Mutational analysis of a minibinder against a bacterial Rieske domain-containing protein

The target was a bacterial Rieske domain-containing protein with the sequence: MGVSYIPVCRLGEIAAGELKPIEIGDRQLLLVQVDGGYAAFARECPHEAADLATGVVEGSRVRCANHGYCFDLTTGECQLPKGGPPLTTLPVEVRGEEICIKLEW

The starting design was a 94-residue minibinder: NREARRLGREVARLQAQYPGDERALREVRELFAELERIGREDPGAYLPFYREMLRYTRDPRIRRQLESILRNPRQAEAMLQYLQHEIERAIERQ

Here is the predicted structure of the unmutated complex.
């Protein structure tokens, strides 16, 4: 079993409130600043596949522009509506001046 | 890097001629291991490998992965580890 740290962004290259597109292989993701660090999550909303890049980051949550689904970026839990489909999130770790996605395999 | 480009052509050839073949998958695994050894001494070898591989690869999924790596050159070394994992999974499915 192993771990890969995939660099996706340098410190300072992402602004507050920015939903920054990143990619790892064929995975399309978004990176955002949150209180206490960074969050990475699937770009496709789990409800009807809307593009979350068009949404809004509110604290540690993202709100989809399409139907207003709201997700906790720490847990992936759909909080509005409660019990909705979860958002896939990936662990983020800052290593030196790089923001990295941690992939376990 | 001439050797890295050769390795890229060979991987692309094996994937095209013997898709899903277990022996070809194991050979690709060994070619990835050789690239890792070269890249440990010369990190500049990774991008020529991927670029050369892309020139000869026809599989749309593999092409999309290679194009993403080339758009994200800082990921080049880490993505080899990911690809090595993928080849191990493919061998296990045989």
């Amino acid at each position: 079993m192993g771990v890969s740290y995939i660099p996706v962004c340098r410190l300072g290259e992402i602004a507050a409130g920015e939903l920054k597109p990143i990619e790892i292989g064929d995975r399309q993701l978004l990176l955002v600043q949150v209180d206490g660090g960074y969050a990475a999550f699937a770009r496709e909303c789990p409800h009807e596949a809307a593009d979350l890049a068009t949404g809004v980051v509110e604290g540690s949550r993202v709100r989809c522009a399409n139907h207003g689904y709201c997700f906790d970026l720490t847990t992936g839990e759909c909080q509005l509506p409660k019990g909705g489909p979860p958002l896939t999130t990936l662990p983020v770790e800052v290593r030196g001046e790089e923001i990295c996605i941690k992939l376990e395999w | 890097n001439r050797e890295a480009r050769r390795l890229g052509r060979e991987v692309a050839r094996l994937q095209a001629q013997y898709p899903g073949d277990e022996r070809a998958l194991r050979e690709v695994r060994e070619l990835f291991a050789e690239l890792e050894r070269i890249g440990r001494e010369d990190p500049g070898a990774y991008l020529p490998f991927y670029r050369e591989m892309l020139r000869y690869t026809r599989d749309p999924r593999i092409r999309r992965q290679l194009e993403s790596i080339l758009r994200n050159p800082r990921q080049a070394e880490a993505m080899l580890q990911y690809l090595q994992h993928e080849i191990e999974r493919a061998i296990e499915r045989q």

All structures and outcomes described here were computed, and none was tested by experiment.

The first variant, Ser68→Asn/Arg71→His, altered the binder's fourth helix. Ser68 had rested against target Glu23 and Gly25, hydrogen bonding to the glycine backbone, while Arg71 formed a salt bridge with Glu23. Predicted affinity turned out far lower. No reliable binding mode emerged, possibly because histidine, short and mostly neutral, could not replace the arginine's charge.

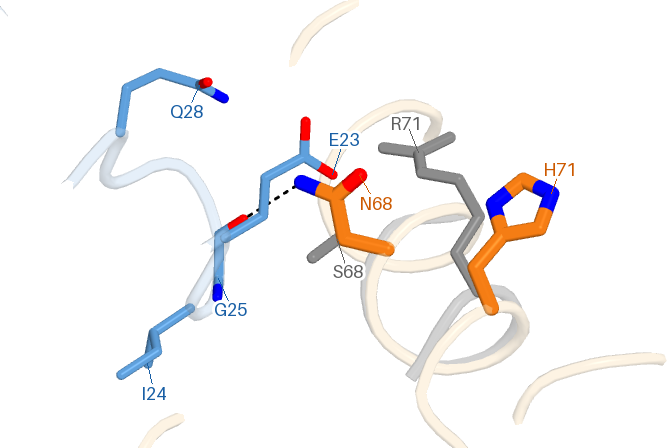
Ser68→Asn/Arg71→His near target Glu23 and Gly25, with old side chains in gray, new ones in orange and target residues in blue. Dashes in these pictures mark polar contacts in a single prediction; a bond that most other predictions lack is treated as absent in the text.

Arg74→Tyr/Gln75→Trp lay in the fifth helix. Arg74 had paired with target Glu98 while pressing against the like-charged Arg10; Gln75 had touched target Ile6 and Pro7 and hydrogen bonded to the Pro7 and Glu23 backbones. The computed verdict was much worse binding. The binder could not be placed with confidence, and the aromatic rings may have crowded the target's strands.

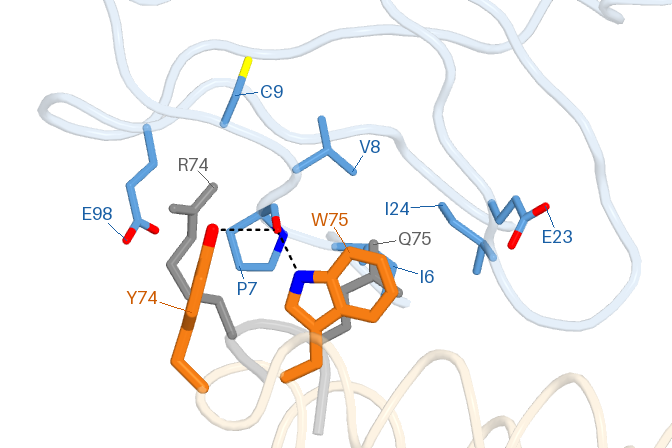
Arg74→Tyr/Gln75→Trp beside target Ile6, Pro7, Glu23 and Glu98.

Gln65→His/Arg71→Gly/Asn72→Gly/Gln75→Met replaced Gln65, which grazed target Asp26, together with polar partners of target Glu23, including the hydrogen-bonding loop residue Asn72. These mutations seemed to diminish predicted affinity sharply. The complex was left undefined, perhaps because Glu23 lost its partners while the glycines loosened the binder's backbone.

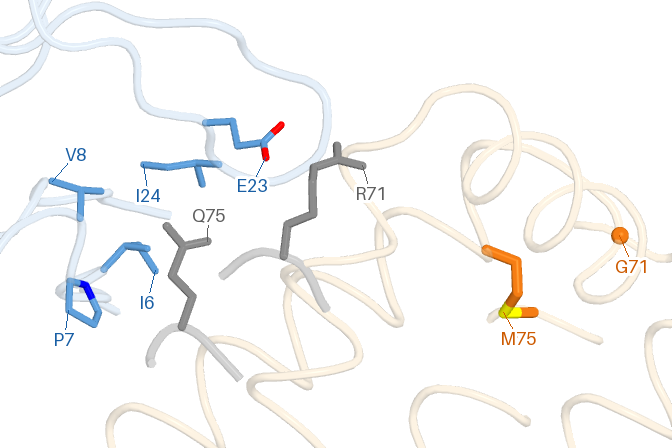
Arg71→Gly and Gln75→Met, superimposed on the earlier design's pose, near target Ile6 and Glu23.

Gln65→His/Ala78→Leu/Gln81→Met/His85→Val reached further along the fifth helix. Ala78 had lain against target Ile6, and Gln81 and His85 against target Trp105, with Gln81 also hydrogen bonding to target Ser4. The prediction amounted to a setback. Without a dependable structure, the loss could not be traced to any one mutation.

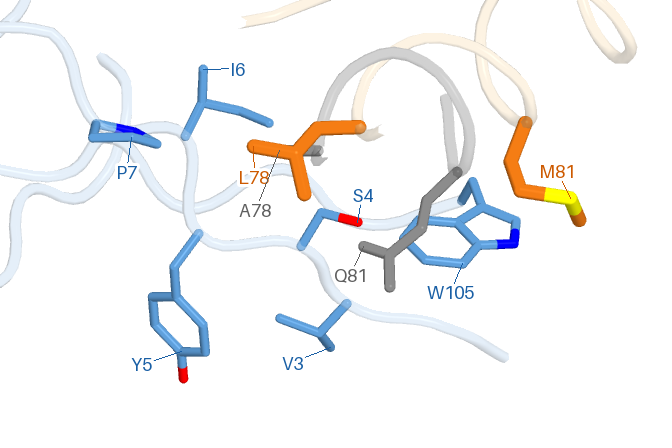
Ala78→Leu and Gln81→Met beside target Ser4, Ile6 and Trp105.

Gln75→Asn/His85→Arg shortened the amide that bound the target backbone and exchanged the histidine on target Trp105. This variant was expected to leave the binder about as able to bind, and was not retained. Asn75 kept only its contact with target Ile6, and Arg85 still met Trp105. Binder Arg61 gained a salt bridge to target Asp26 and binder Tyr82 reached Trp105, which may have offset contacts lost at positions 75, 78 and 81.

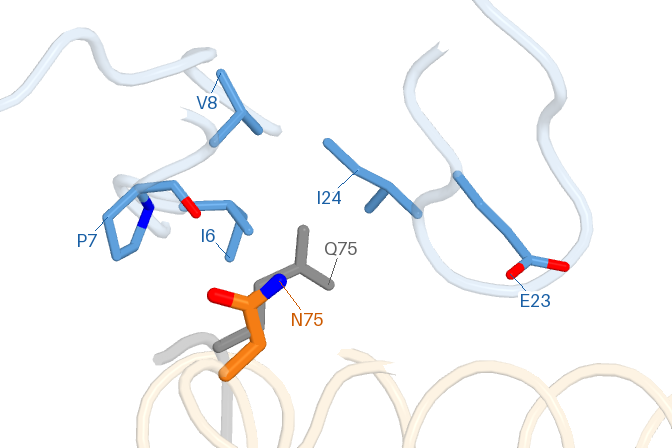
Gln75→Asn among target Ile6, Pro7 and Glu23.

Arg71→Met/Arg74→Leu/Ala78→Ile/Met79→Gly replaced the arginines paired with target Glu23 and Glu98, the alanine on target Ile6 and the methionine on target Ile24. When introduced, it severely impaired modelled binding. No clear docking was found, plausibly because salt bridges and hydrophobic packing were removed together.

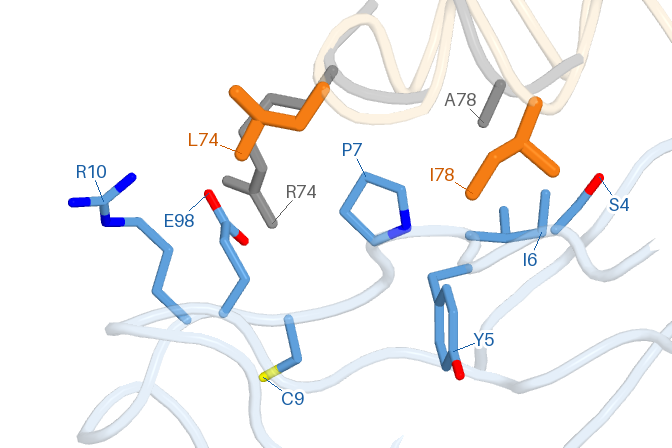
Arg74→Leu and Ala78→Ile, overlaid on the earlier design's pose, near target Ile6, Arg10 and Glu98.

Arg71→Lys/Gln81→Ile kept a positive charge opposite target Glu23 and placed a branched side chain where glutamine had met target Ser4 and Trp105. Computed affinity proved far lower, and the binder's position became uncertain. Lysine may have lacked arginine's reach, although isoleucine could equally have been responsible.

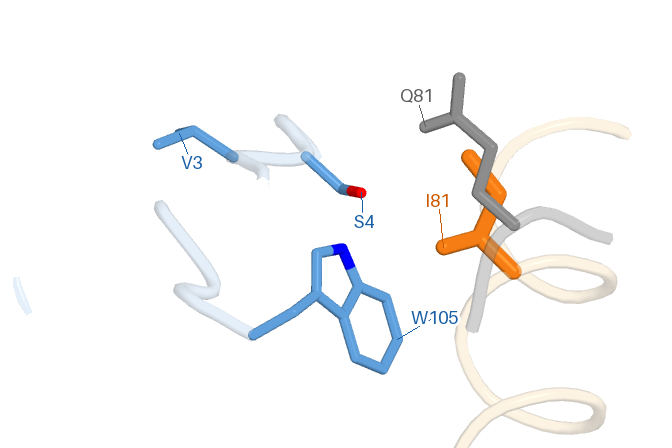
Gln81→Ile next to target Val3, Ser4 and Trp105.

Ser68→Lys/Gln75→Leu/Ala78→Trp/Gln81→Val spanned the site, from target Gly25 past Ile6 to Trp105. Binding was judged to have worsened greatly in the prediction. No credible complex resulted; lysine and tryptophan were possibly too large for positions that had held small residues.

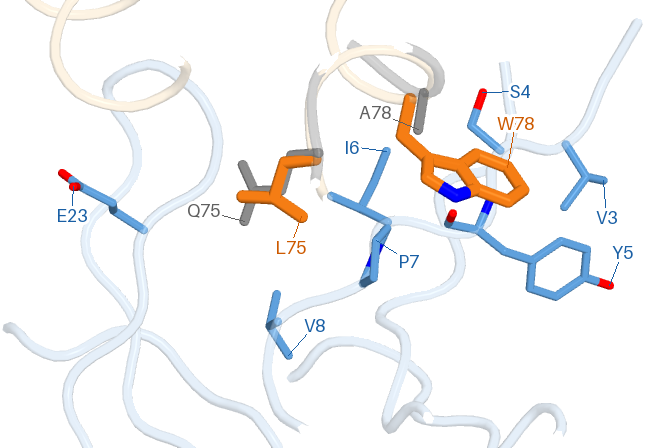
Gln75→Leu and Ala78→Trp, placed on the earlier design's pose, near target Ile6, Pro7 and Glu23.

Asp21→Pro/Ser68→Ala combined a second-helix position that had no lasting target contact with removal of the hydroxyl beside target Gly25. The pair seemed to enhance predicted affinity greatly and became the working design. Ala68 still fitted against target Glu23 and Gly25. Binder Arg74 left target Glu98 for Glu13 and lay along Pro7 and Val8, while binder Tyr82 met target Leu103 and Trp105. This packing may have outweighed the lost hydrogen bonds to target Gly25, Pro7 and Ser4, though Pro21 might also have acted through the binder's fold.

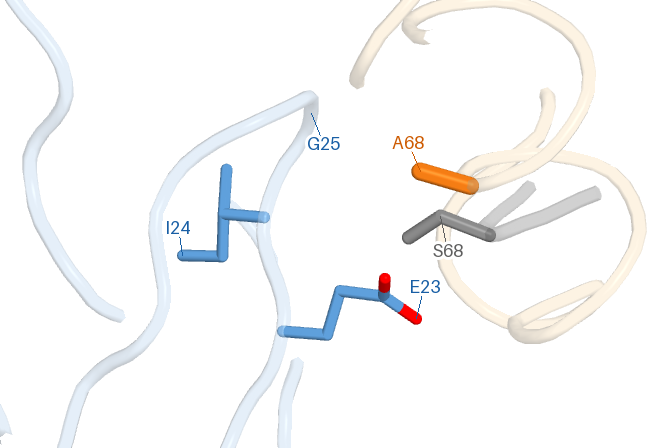
Ser68→Ala beside target Glu23, Ile24 and Gly25.

Gln75→Met/Met79→Leu changed the glutamine that touched target Ile6 and bound the Glu23 backbone, and the methionine on target Ile6 and Ile24. The variant was predicted to bind less well than the working design. Leu79 kept the same neighbours, and Met75 touched target Ile6, Val8 and Ile24 without the hydrogen bond, suggesting that extra nonpolar contact did not guarantee a better fit.

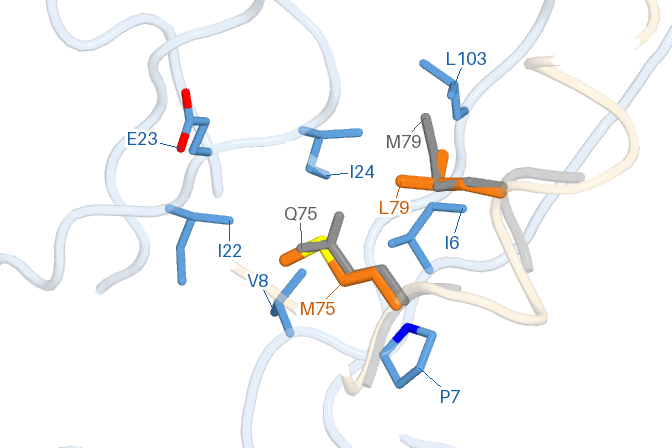
Gln75→Met/Met79→Leu among target Ile6, Val8, Glu23 and Ile24.

Gln17→Lys/Thr57→Val/Gln75→Met/Met79→Leu repeated that pair and added mutations at binder loop positions without persistent target contacts. Together they badly impaired computed binding, leaving no trustworthy arrangement. The deeper loss implicated the loop mutations, perhaps through the fold, but the contacts did not explain it.

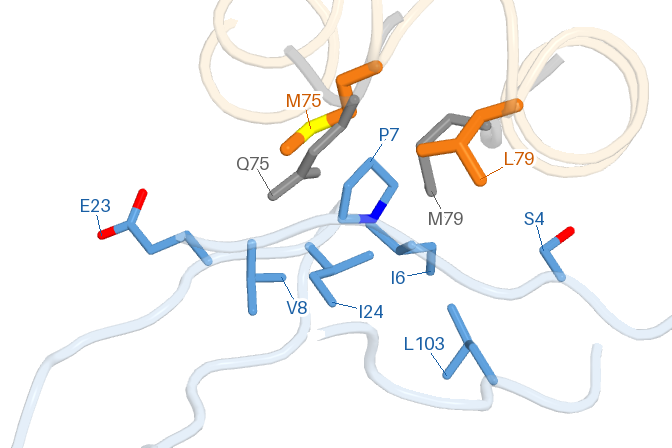
Gln75→Met and Met79→Leu near target Ile6, Ile24 and Leu103.

Asn72→Asp/Arg74→Asp/Gln81→Gly/Tyr82→Leu replaced the partners of target Glu23 and Glu13 and residues covering target Trp105. Modelled affinity came out far lower. The binder found no settled position, plausibly because the aspartates repelled the glutamates while the smaller side chains uncovered the tryptophan.

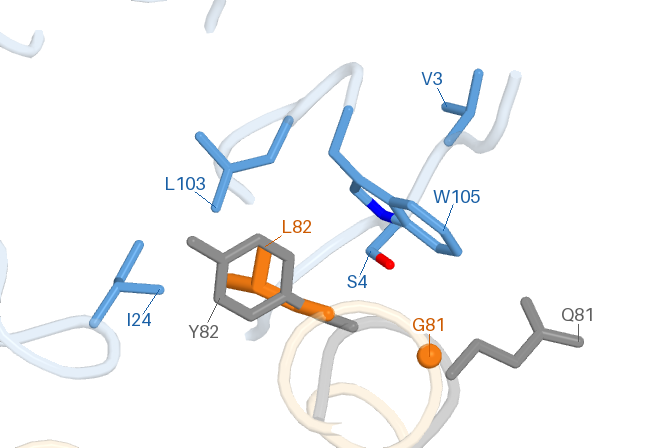
Gln81→Gly and Tyr82→Leu beside target Leu103 and Trp105.

Gln81→Pro/Leu83→Ile changed the glutamine on target Trp105 and a leucine with no regular target contact. The computed verdict was improved binding, and both mutations entered the working design. Pro81 stayed against Trp105, and binder Arg74 additionally reached target Cys9. Proline usually strains a helix, but its ring may have suited the flat indole; its effect was not separated from that of Ile83.

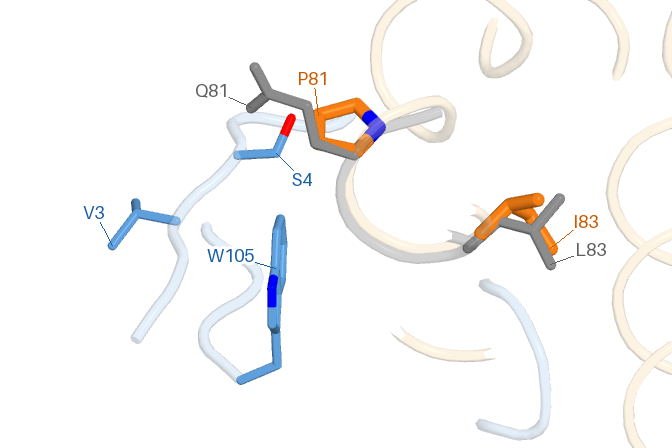
Gln81→Pro/Leu83→Ile with target Val3, Ser4 and Trp105.

In Gln17→Asn/Tyr18→His/Arg61→Lys/Arg89→Glu, only Arg61 had consistently engaged the target, through a salt bridge with Asp26. The set appeared to enhance predicted affinity and was carried forward. Lys61 merely brushed Asp26 and the others acquired no stable partners, so the contacts did not account for the gain.

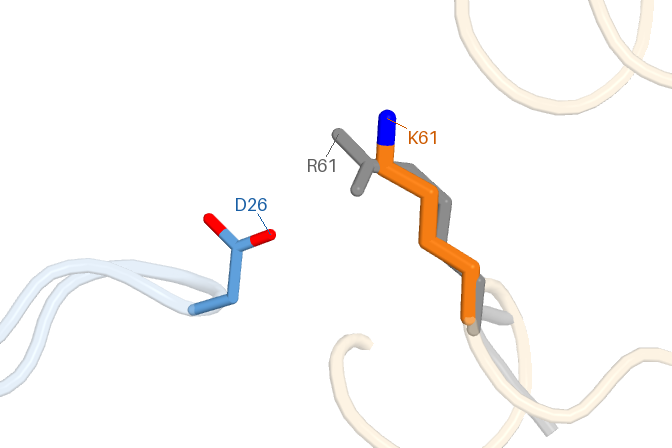
Arg61→Lys opposite target Asp26.

Ala68→Val/Arg74→Lys altered the alanine on target Glu23 and Gly25, and the arginine that ran along target Pro7 to Cys9 and paired with Glu13. In sum, the predicted change was neutral, and it was not adopted. Val68 touched target Glu23 and Ile24, while Lys74 kept Pro7 and Val8 and paired with target Glu98. One salt bridge apparently stood in for another.

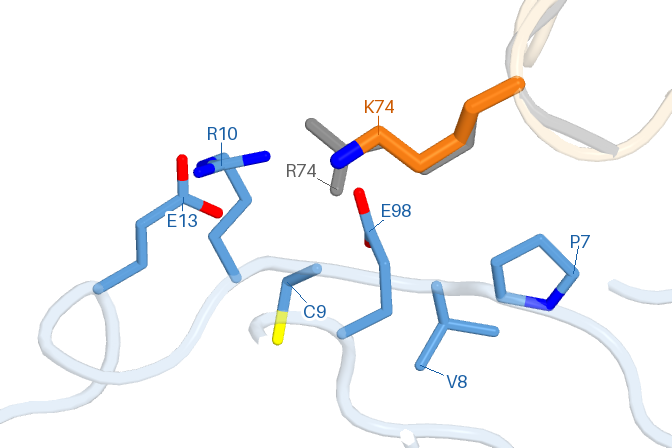
Arg74→Lys near target Pro7, Val8, Glu13 and Glu98.

Gln75→Ala/Met79→Tyr removed the amide bound to the target Glu23 backbone and enlarged the residue lying among target Ile6, Ile24 and Leu103. The variant was expected to leave the binder less able to bind. Ala75 touched target Pro7, and Tyr79 kept Ile6 but exchanged its other packing for a hydrogen bond to the target Gly25 backbone. Binder Asn72 also left Glu23, suggesting an unfavorable shift of the interface.

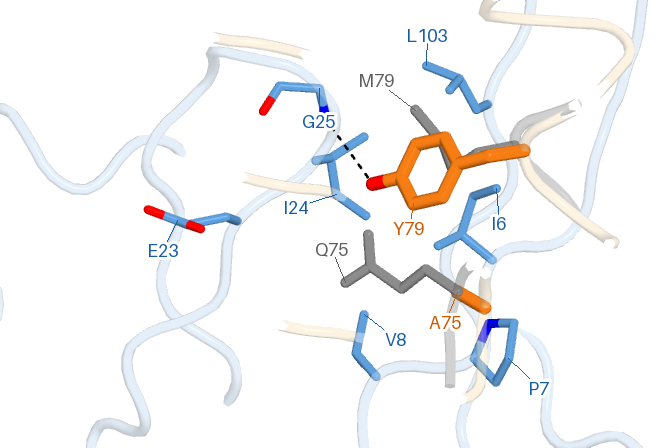
Gln75→Ala/Met79→Tyr among target Ile6, Pro7, Ile24 and Gly25.

Ala78→Leu/Tyr82→Phe enlarged the alanine on target Ile6 and removed the hydroxyl from the ring on target Leu103 and Trp105. Once introduced, the pair strongly impaired predicted binding. Phe82 kept its contacts, and Leu78 retained a backbone hydrogen bond to target Ser4 but moved onto Pro7. Binder Arg74 lost its packing along that strand, so the leucine may have displaced it.

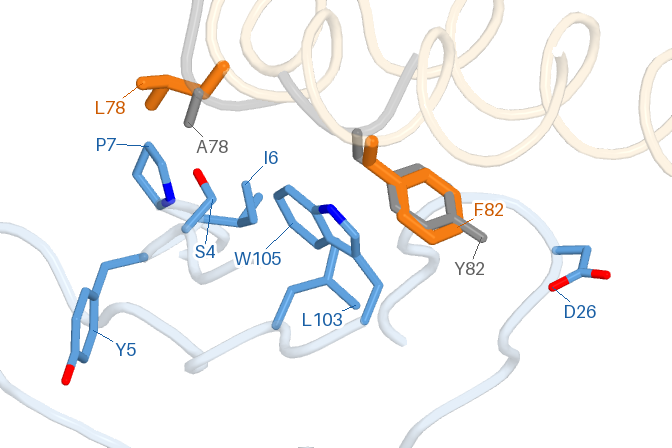
Ala78→Leu/Tyr82→Phe beside target Ile6, Pro7, Leu103 and Trp105.

Tyr82→Arg/His85→Phe exchanged residues that both rested on target Trp105. The modelled verdict was far worse binding. No convincing complex was obtained, possibly because a charge at position 82 was ill suited to the nonpolar surface of target Leu103 and Trp105.

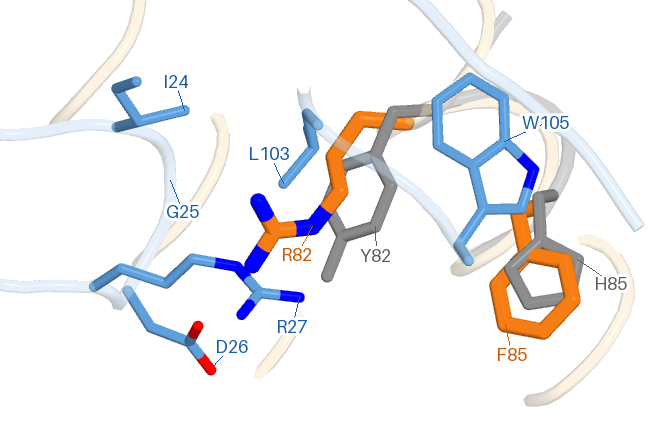
Tyr82→Arg/His85→Phe, superimposed on the earlier design's pose, near target Leu103 and Trp105.

The best design overall therefore carried Gln17→Asn/Tyr18→His/Asp21→Pro/Arg61→Lys/Ser68→Ala/Gln81→Pro/Leu83→Ile/Arg89→Glu. It was predicted to bind far better than the starting design, with a confidently modelled interface, and had the sequence: NREARRLGREVARLQANHPGPERALREVRELFAELERIGREDPGAYLPFYREMLRYTRDPKIRRQLEAILRNPRQAEAMLPYIQHEIEEAIERQ

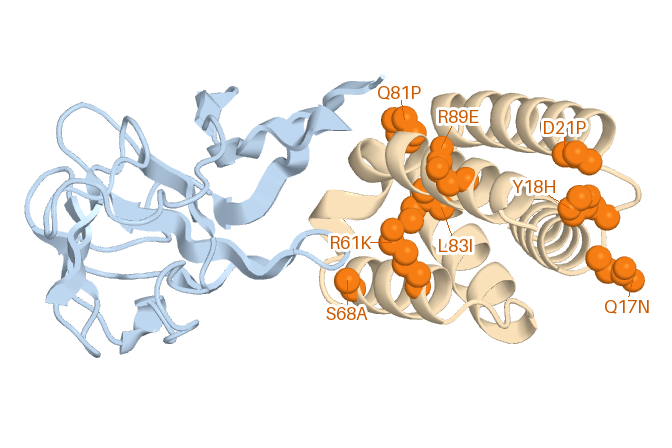
The final complex, with the target in pale blue, the binder in pale orange and side chains that differ from the start as orange spheres.

The predictions favored a binder that surrounded target Glu23 with polar groups and covered the neighbouring nonpolar strands. The polar side rested on binder Arg71, Asn72 and an amide at position 75, beside a compact nonpolar residue at 68. Position 74 suited a long, positive side chain that could lie along target Pro7 and Val8 and reach a glutamate. The nonpolar side favored a small residue at 78 against target Ile6, methionine at 79 among target Ile6, Ile24 and Leu103, and the rings of Pro81, Tyr82 and His85 around target Trp105, although arginine was tolerated at 85 in one variant.

The predictions disfavored variants that replaced Arg71, enlarged Ala78, made position 75 nonpolar, removed the positive charge at 74 or took the aromatic ring from 82. Because mutations were always made in combination, and several retained ones lay outside the interface, these preferences remained inferences from recurring patterns.